Engineer: What surface does this antibody Fv cover on its target, an RNA-binding protein from Cytophagales?

The target sequence is: MNKFKPRYTERTRNQSTSSVKEVLEKYLEIYRLKESFDETYVTAHWEKIMGKPIASRTTSVFVKGNTLYVQLDSAPLREELVRAKGKILEMVNAEMGKTLVTDIVYF

The starting design is: VH: EVQLVESGGGLMRPGGSLKLSCAASGFTISDFSMSWVRQTPEKRLEWVAYIQAELGITYYADTEKGRFTISRDNAKNTLYLQLSSLKIEDTAMYYCVRVSKYSSDLAYWGQGTSVTVSS VL: DIKMTQSPSSMYASLGERVTFTCKASQDISNYLSWFQQRPGKSPKTLIYRASTLMDGVPSRFSGSGSGQDYSLTISSLEYEDMGVYFCLQQNTETFTFGGGTKLELK

Folding the sequences together gives this model.
Amino acid sequence: MNKFKPRYTERTRNQSTSSVKEVLEKYLEIYRLKESFDETYVTAHWEKIMGKPIASRTTSVFVKGNTLYVQLDSAPLREELVRAKGKILEMVNAEMGKTLVTDIVYF
Amino acid sequence: EVQLVESGGGLMRPGGSLKLSCAASGFTISDFSMSWVRQTPEKRLEWVAYIQAELGITYYADTEKGRFTISRDNAKNTLYLQLSSLKIEDTAMYYCVRVSKYSSDLAYWGQGTSVTVSS
Amino acid sequence: DIKMTQSPSSMYASLGERVTFTCKASQDISNYLSWFQQRPGKSPKTLIYRASTLMDGVPSRFSGSGSGQDYSLTISSLEYEDMGVYFCLQQNTETFTFGGGTKLELK
Repeated sequence: MNKFKPRYTERTRNQSTSSVKEVLEKYLEIYRLKESFDETYVTAHWEKIMGKPIASRTTSVFVKGNTLYVQLDSAPLREELVRAKGKILEMVNAEMGKTLVTDIVYF
Repeated sequence: EVQLVESGGGLMRPGGSLKLSCAASGFTISDFSMSWVRQTPEKRLEWVAYIQAELGITYYADTEKGRFTISRDNAKNTLYLQLSSLKIEDTAMYYCVRVSKYSSDLAYWGQGTSVTVSS
Repeated sequence: DIKMTQSPSSMYASLGERVTFTCKASQDISNYLSWFQQRPGKSPKTLIYRASTLMDGVPSRFSGSGSGQDYSLTISSLEYEDMGVYFCLQQNTETFTFGGGTKLELK
């Protein structure tokens, strides 16, 4: 977090207007960073949540919105995970400590 | 204290069936992935089967080709390995193993139960 | 399946000697390698996981190294209690594969 000291002359007046805009822009950037962190965390911890055998057959996993997207290279495993959708959502959200995802899409 | 106690081994003829048990204490068995590992008379270690923690999804070594079934009874806190169509090469000490959550390593091993298959 | 090759199958060493075990995988296993010690008449015991991380309670004379396909376990100064067989294990895929083991004997 950078320390800002507005210059009184031109920047103080322009900074009053620029400061509101800058605060809003920083708020939006922080929100986007938090959203990106949550999504990255699930991807990085998929192996911890599901175990290495399942993770080794997972070719892609990510969160977008409130949906977990999972790609597998094993049709039998995919069928098992489809049937276990509710439990998987519970496991992922428990690891996050909050309700991050409400649906799973297999692709 | 984590304890894993295997039982149910014995002397069998080829083609027979046997069910091994592993009584777990000190933890809830469905919270961890579990595995069976065997050690042959030649002292080689062979992974046999794996059951995923909460989901209960199972994996098997190719050498068993559908002859073995890993399962558990959460109410009894017990892991099982059903051995069927036994062959002489299934002769081994069978270990119950708890899989570590963060590293997926085989951190806790039981003392083993012996299975001998001979004609 | 990934083949794990340990050589030699036996080695002799004197107390206080530096001892190195090697393990080679048939393909890259991304440091998903564990080392086990089995003393005579005992169950195997995990020494190292993820190639280089010591399990709690394992003496600091043990260390692991390597990457890709080639991994090593080193005992910096051999003690009497270190006799036994040493196994490596890969866990990079849905199937786990042990090496054939290396027996360590005193001269």

Analyst: It covers a mostly helical patch, where target Met50, Pro53, Ile54, Ile88 and Met91 offer nonpolar surface among the charged Glu47, Lys48, Lys52 and Arg57. Numbering is sequential along each chain, and I label antibody residues heavy or light. All structures and binding effects here are computed, and none is measured.

Engineer: Heavy Lys101 in CDR-H3 only grazes target Lys48. What does K101S do?

Analyst: It is expected to reduce affinity sharply, and the variant has no reliable bound pose. So faint a contact does not explain the loss; the lysine may support the loop's shape.

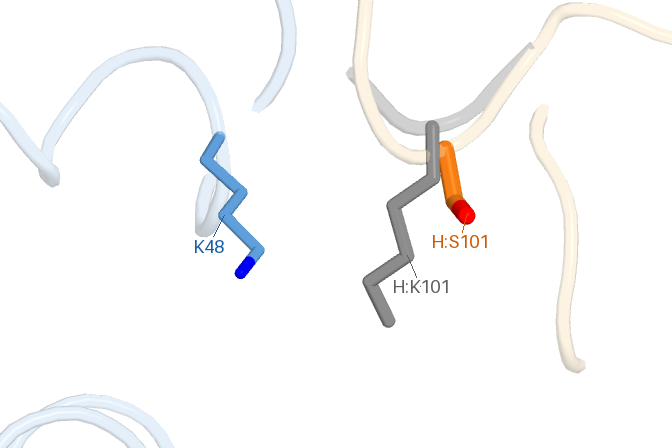
Heavy K101S is shown near target Lys48, with the old side chain gray, the new one orange and the target blue. Throughout, dashed lines are the polar contacts of just the one model drawn; some don't hold up in repeat predictions, and the text doesn't count them.

Engineer: Heavy Tyr50 in CDR-H2 rests against target Pro53. What about Y50F?

Analyst: The predicted effect is strongly negative, with no dependable placement on the target. Only a hydroxyl is removed, and the starting contacts do not show why it matters in this parent sequence.

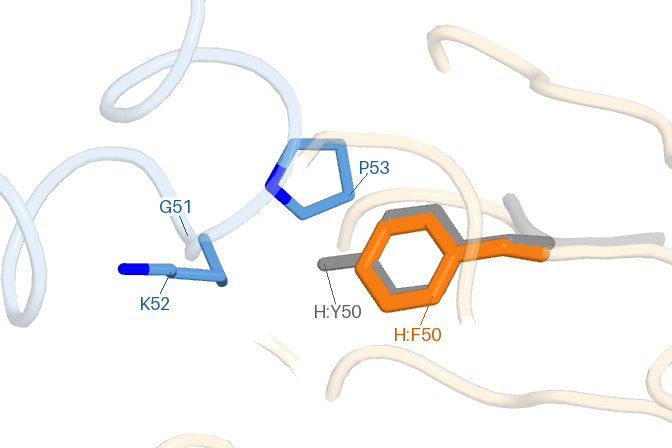
Heavy Y50F is shown with target Gly51, Lys52 and Pro53.

Engineer: Heavy Tyr59, in the same loop, lies against target Pro53 and Ile54. How does Y59V fare?

Analyst: This replacement is expected to enhance affinity and joins the parent sequence. Valine touches target Pro53 and Arg57. Heavy Tyr50 gains a hydrogen bond to the target Met50 backbone, while heavy Gln52 shifts its bond from there to the target Ile49 backbone. Heavy Ile57 leaves target Leu77, and light Asn92 loses its bond to target Lys52. The smaller side chain may let the loop settle differently.

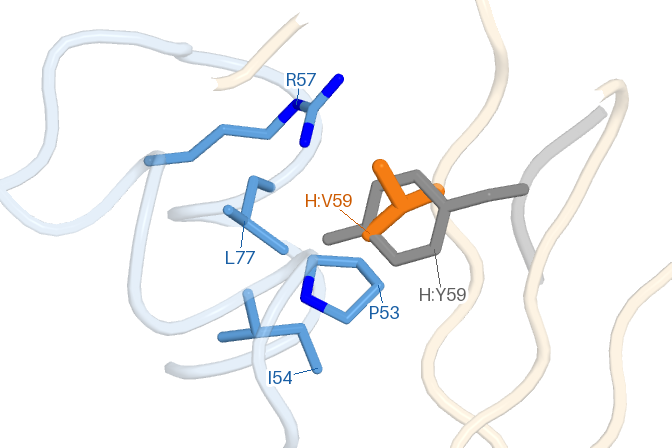
Heavy Y59V is shown with target Pro53, Ile54, Arg57 and Leu77.

Engineer: Nearby, heavy Ile57 now touches target Ile54, Glu80 and Leu81. What happens with I57V?

Analyst: The predicted effect is probably negative, so isoleucine stays. Valine keeps those neighbours, and heavy Tyr60 and Asp62 gain polar contacts with target Arg57. It may simply fill the space less well.

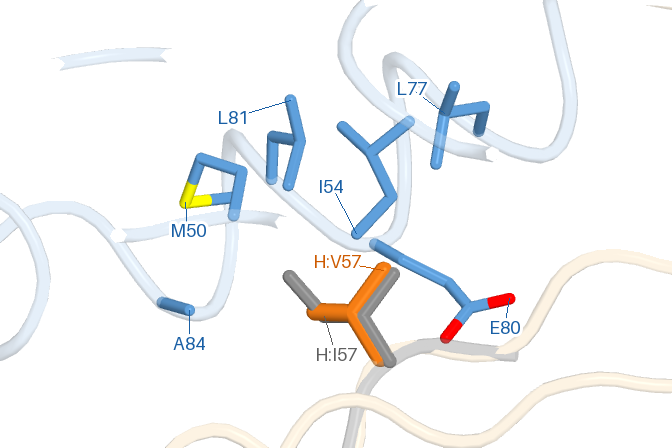
Heavy I57V appears among target residues including Ile54, Glu80 and Leu81.

Engineer: Light Tyr32 in CDR-L1 leans on target Lys52. And Y32Q?

Analyst: The predicted effect is positive, and this variant becomes the parent sequence. Glutamine hydrogen-bonds to target Lys52, which suggests that a flexible amide suits this charged spot better than a ring.

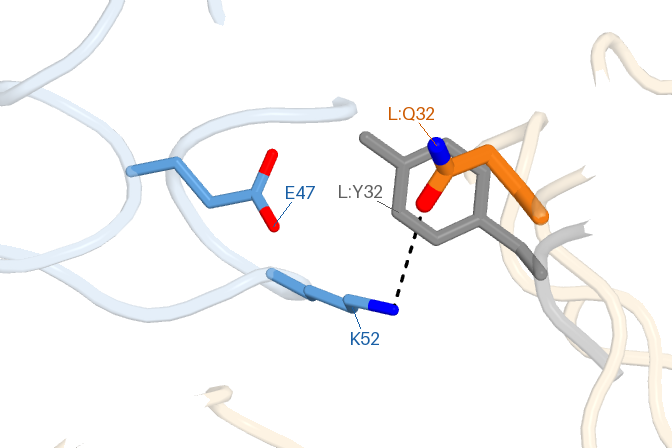
Light Y32Q is shown with target Glu47 and Lys52.

Engineer: Heavy Leu106 in CDR-H3 has no lasting target contact. What follows from L106M?

Analyst: It is expected to reduce affinity greatly. Methionine makes no lasting contact either, so the cause may be altered packing within the antibody.

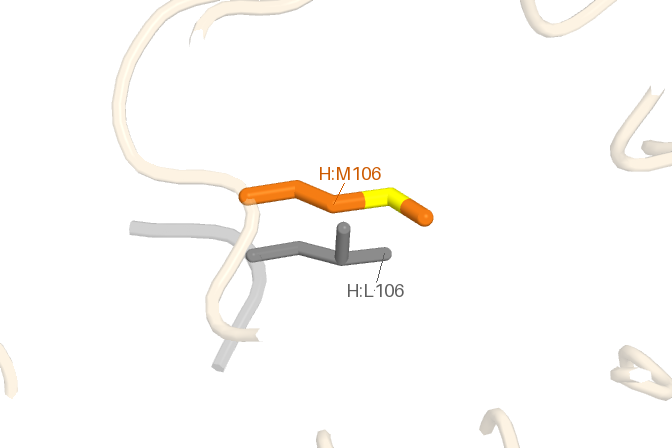
Heavy L106M is shown, with no target residue close enough to draw.

Engineer: Heavy Val99, in that loop, also lacks a stable target contact. What about V99I?

Analyst: A large negative effect is predicted. Isoleucine stays off the target, although heavy Asp62 gains a salt bridge to target Arg57. The contacts leave the loss unexplained; perhaps the extra methyl crowds the loop's base.

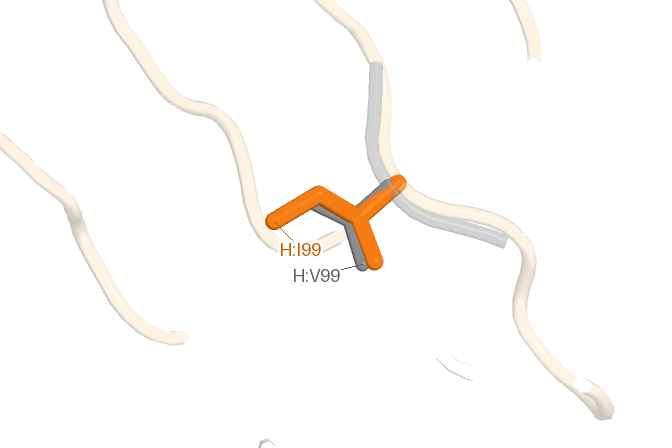
Heavy V99I is shown, with no target residue in drawing range.

Engineer: Light Phe96 in CDR-L3 sits against target Lys52 and Pro53. How does F96K do?

Analyst: It is expected to reduce affinity severely, and no convincing pose emerges. Losing the ring probably removes packing on the proline while bringing a positive charge near target Lys52.

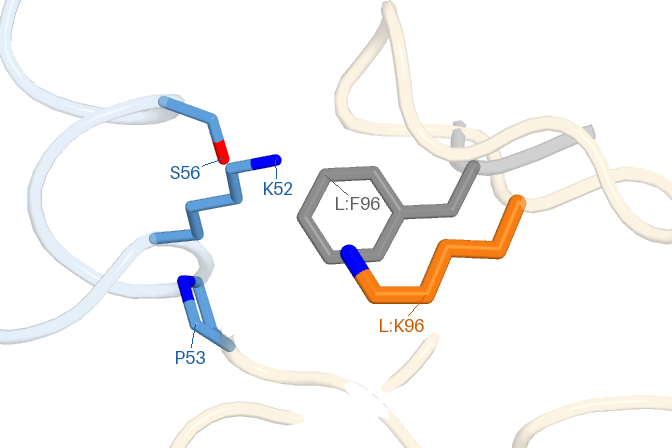
Light F96K is shown with target Lys52, Pro53 and Ser56.

Engineer: Heavy Val59 touches target Pro53 and Arg57. What does V59I bring?

Analyst: Its predicted effect is strongly negative. Isoleucine keeps both contacts and also reaches target Ile54 and Leu77. More contact need not mean a better fit: like the original tyrosine, it may be too bulky for the loop to seat well.

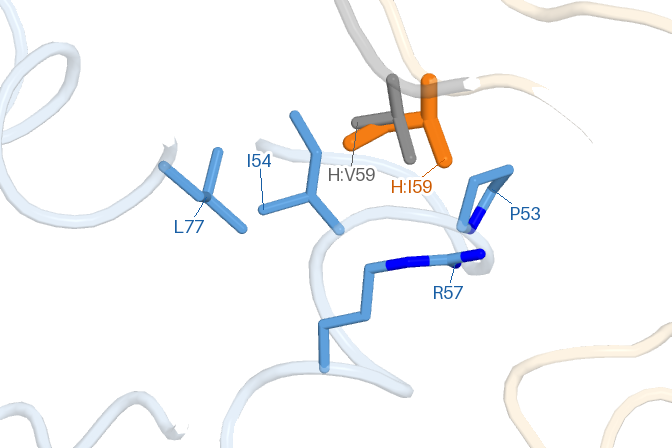
Heavy V59I is shown with target Pro53, Ile54, Arg57 and Leu77.

Engineer: Heavy Tyr102 in CDR-H3 rests on target Lys48. What about Y102K?

Analyst: The replacement is expected to enhance affinity and is carried forward. The new lysine has no persistent target contact, but light Gln32 gains a hydrogen bond to target Glu47. The benefit may therefore be indirect, through a small shift of the neighbouring loops.

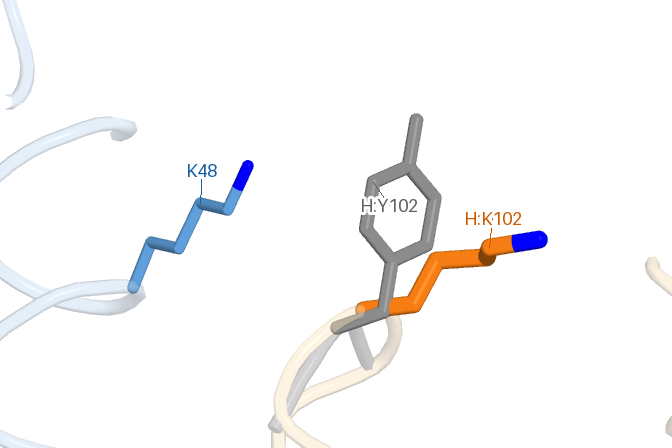
Heavy Y102K is shown near target Lys48.

Engineer: Heavy Tyr50 now bonds to the target Met50 backbone and touches target Pro53 and Ile54. And Y50M?

Analyst: The predicted effect is large and negative, leaving no trustworthy pose. Methionine lacks both hydroxyl and ring, and a flexible chain probably cannot replace a flat face against the proline.

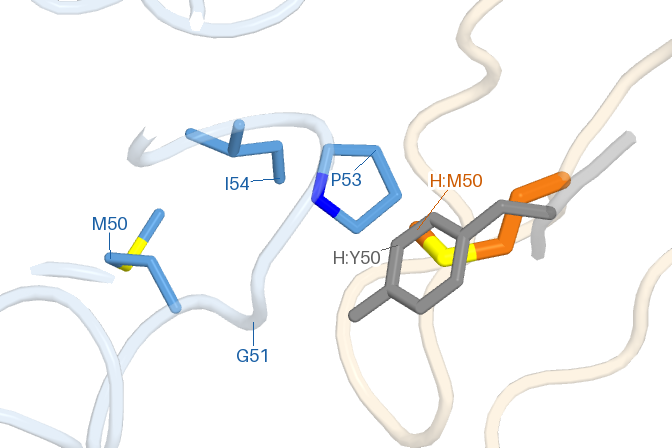
Heavy Y50M is shown with target Met50, Gly51, Pro53 and Ile54.

Engineer: Light Gln91 in CDR-L3 contacts target Lys52. How does Q91R fare?

Analyst: It is expected to reduce affinity sharply. Arginine still touches that lysine, but heavy Ser104 no longer does, and light Gln32 loses its bond to target Glu47. Repulsion between like charges may outweigh contacts gained elsewhere with target Ser56 and Arg57.

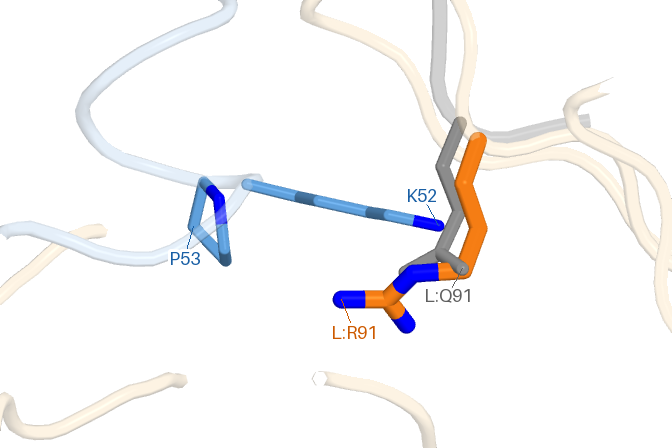
Light Q91R is shown with target Lys52 and Pro53.

Engineer: Light Gln32 hydrogen-bonds to target Glu47 and Lys52. What happens with Q32W?

Analyst: A negative effect is predicted. Tryptophan lies against both residues but bonds to neither, and new bonds from heavy Thr58 to target Glu80 apparently do not compensate. As with tyrosine, a ring seems less suitable here than an amide.

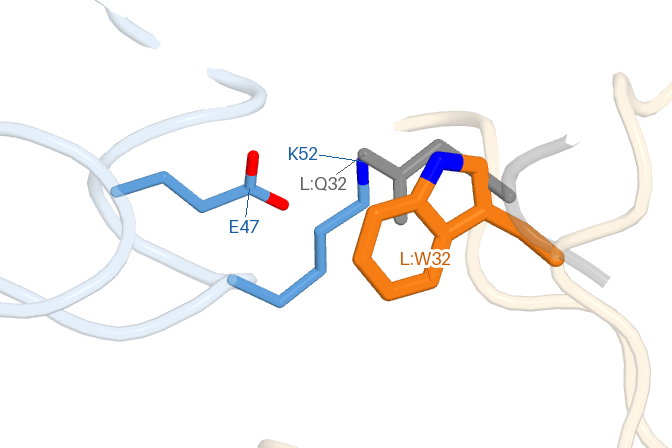
Light Q32W is shown with target Glu47 and Lys52.

Engineer: What does heavy Y50F do in the present parent sequence, where the tyrosine bonds to target Met50 and covers target Pro53 and Ile54?

Analyst: Predicted affinity is essentially unchanged, and tyrosine stays. Phenylalanine loses the bond, keeps the packing and adds target Gly51. The ring appears sufficient now, although the same replacement is very costly in the starting design, so the hydroxyl's value seems to depend on the surrounding sequence.

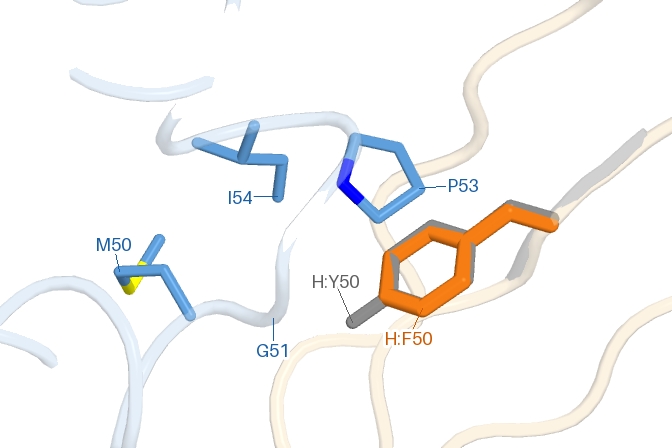
Heavy Y50F is shown with target Met50, Gly51, Pro53 and Ile54.

Engineer: With heavy Val59 against target Pro53 and Arg57, what about V59A?

Analyst: This variant is expected to reduce affinity. Alanine touches the same residues and heavy Tyr60 gains a backbone bond to target Arg57, but light Gln32 loses its bond to target Glu47. Alanine may underfill a space that isoleucine and tyrosine overfill.

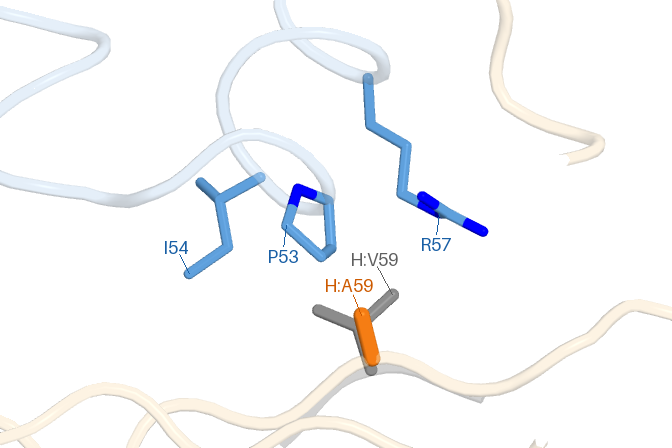
Heavy V59A is shown with target Pro53, Ile54 and Arg57.

Engineer: Heavy Gln52 in CDR-H2 bonds to the target Ile49 backbone and touches target Met50 and Ile54. And Q52M?

Analyst: The predicted effect is strongly negative, and the variant cannot be placed reliably. Methionine is similar in length but cannot donate a hydrogen bond, so the amide probably helps anchor the loop.

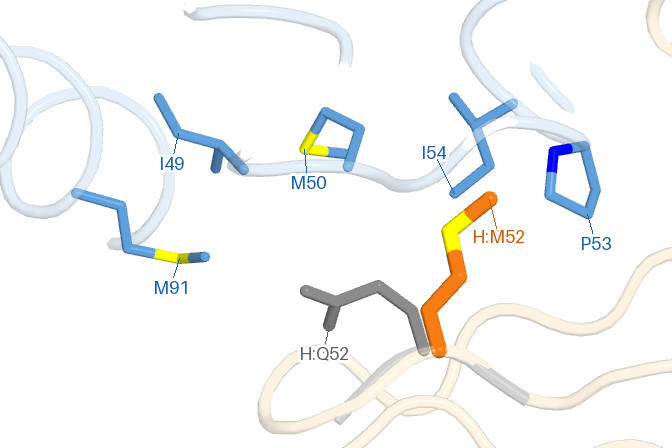
Heavy Q52M is laid onto the parent's pose, with target Ile49, Met50 and Ile54 among the residues drawn.

Engineer: Heavy Leu55, also in CDR-H2, nestles among target Met50, Lys87, Ile88 and Met91. How does L55R do?

Analyst: It is expected to reduce affinity greatly, with no credible bound arrangement. Arginine would likely push a charge into a mostly nonpolar hollow, next to the positive target Lys87.

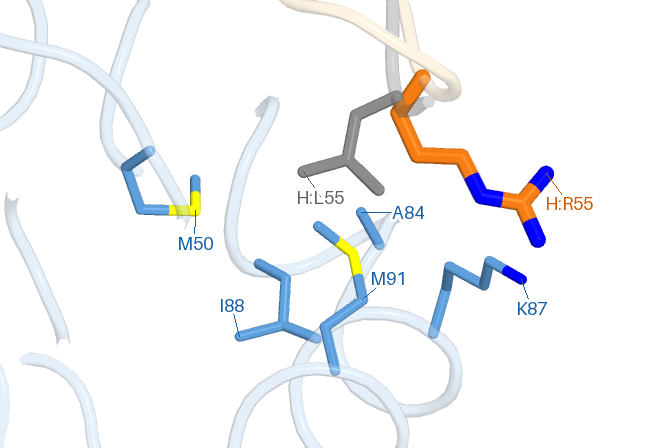
Heavy L55R is laid onto the parent's pose beside target Met50, Ala84, Lys87, Ile88 and Met91.

Engineer: Light Phe96 contacts target Lys52 and Pro53. What follows from F96Y?

Analyst: A large negative effect is predicted. Tyrosine keeps both contacts, heavy Thr58 gains bonds to target Glu80, and light Gln32 loses its bond to target Glu47. That hardly explains the size of the loss, but together with the lysine variant it suggests that this site tolerates polar groups poorly.

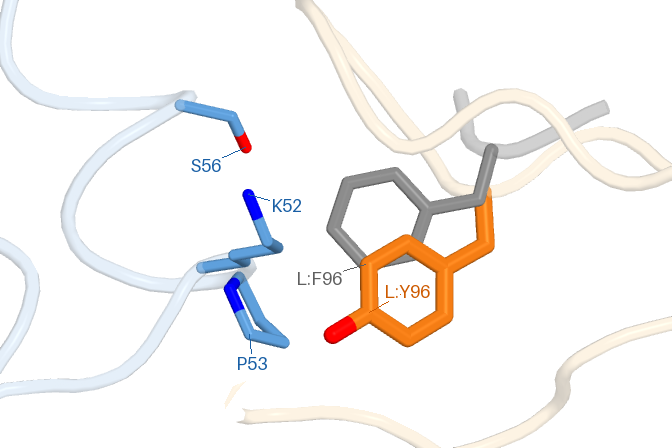
Light F96Y is shown with target Lys52, Pro53 and Ser56.

Engineer: Which design comes out best overall?

Analyst: The one carrying heavy Y59V, light Y32Q and heavy Y102K. Together they are expected to enhance affinity greatly over the start, and the interface is modelled with confidence.

Its sequence is: VH: EVQLVESGGGLMRPGGSLKLSCAASGFTISDFSMSWVRQTPEKRLEWVAYIQAELGITVYADTEKGRFTISRDNAKNTLYLQLSSLKIEDTAMYYCVRVSKKSSDLAYWGQGTSVTVSS VL: DIKMTQSPSSMYASLGERVTFTCKASQDISNQLSWFQQRPGKSPKTLIYRASTLMDGVPSRFSGSGSGQDYSLTISSLEYEDMGVYFCLQQNTETFTFGGGTKLELK

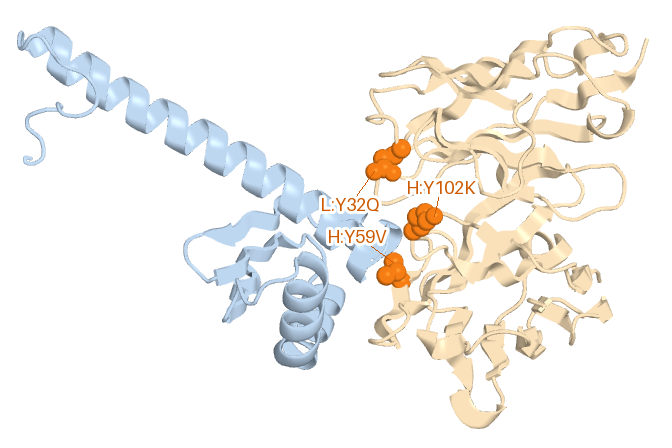
The whole final complex shows the target pale blue, the binder pale orange and the side chains that differ from the start as orange spheres.

Engineer: So what does this target want from a binder?

Analyst: The predictions favor nonpolar packing around target Pro53, with an aromatic ring at heavy 50, phenylalanine at light 96 and a valine-sized side chain at heavy 59. They favor leucine at heavy 55 for the hollow by target Ile88 and Met91, and probably isoleucine at heavy 57. Glutamine suits the polar anchors, with heavy 52 reaching the target backbone and light 32 reaching target Glu47 and Lys52. At heavy 102, lysine is preferred to tyrosine despite making no lasting contact.

They disfavor positive charge at heavy 55, light 91 and light 96, large rings at light 32, and an added hydroxyl at light 96. They also favor keeping heavy Val99, Lys101 and Leu106, where the replacements tried carry large predicted costs despite little or no contact with the target.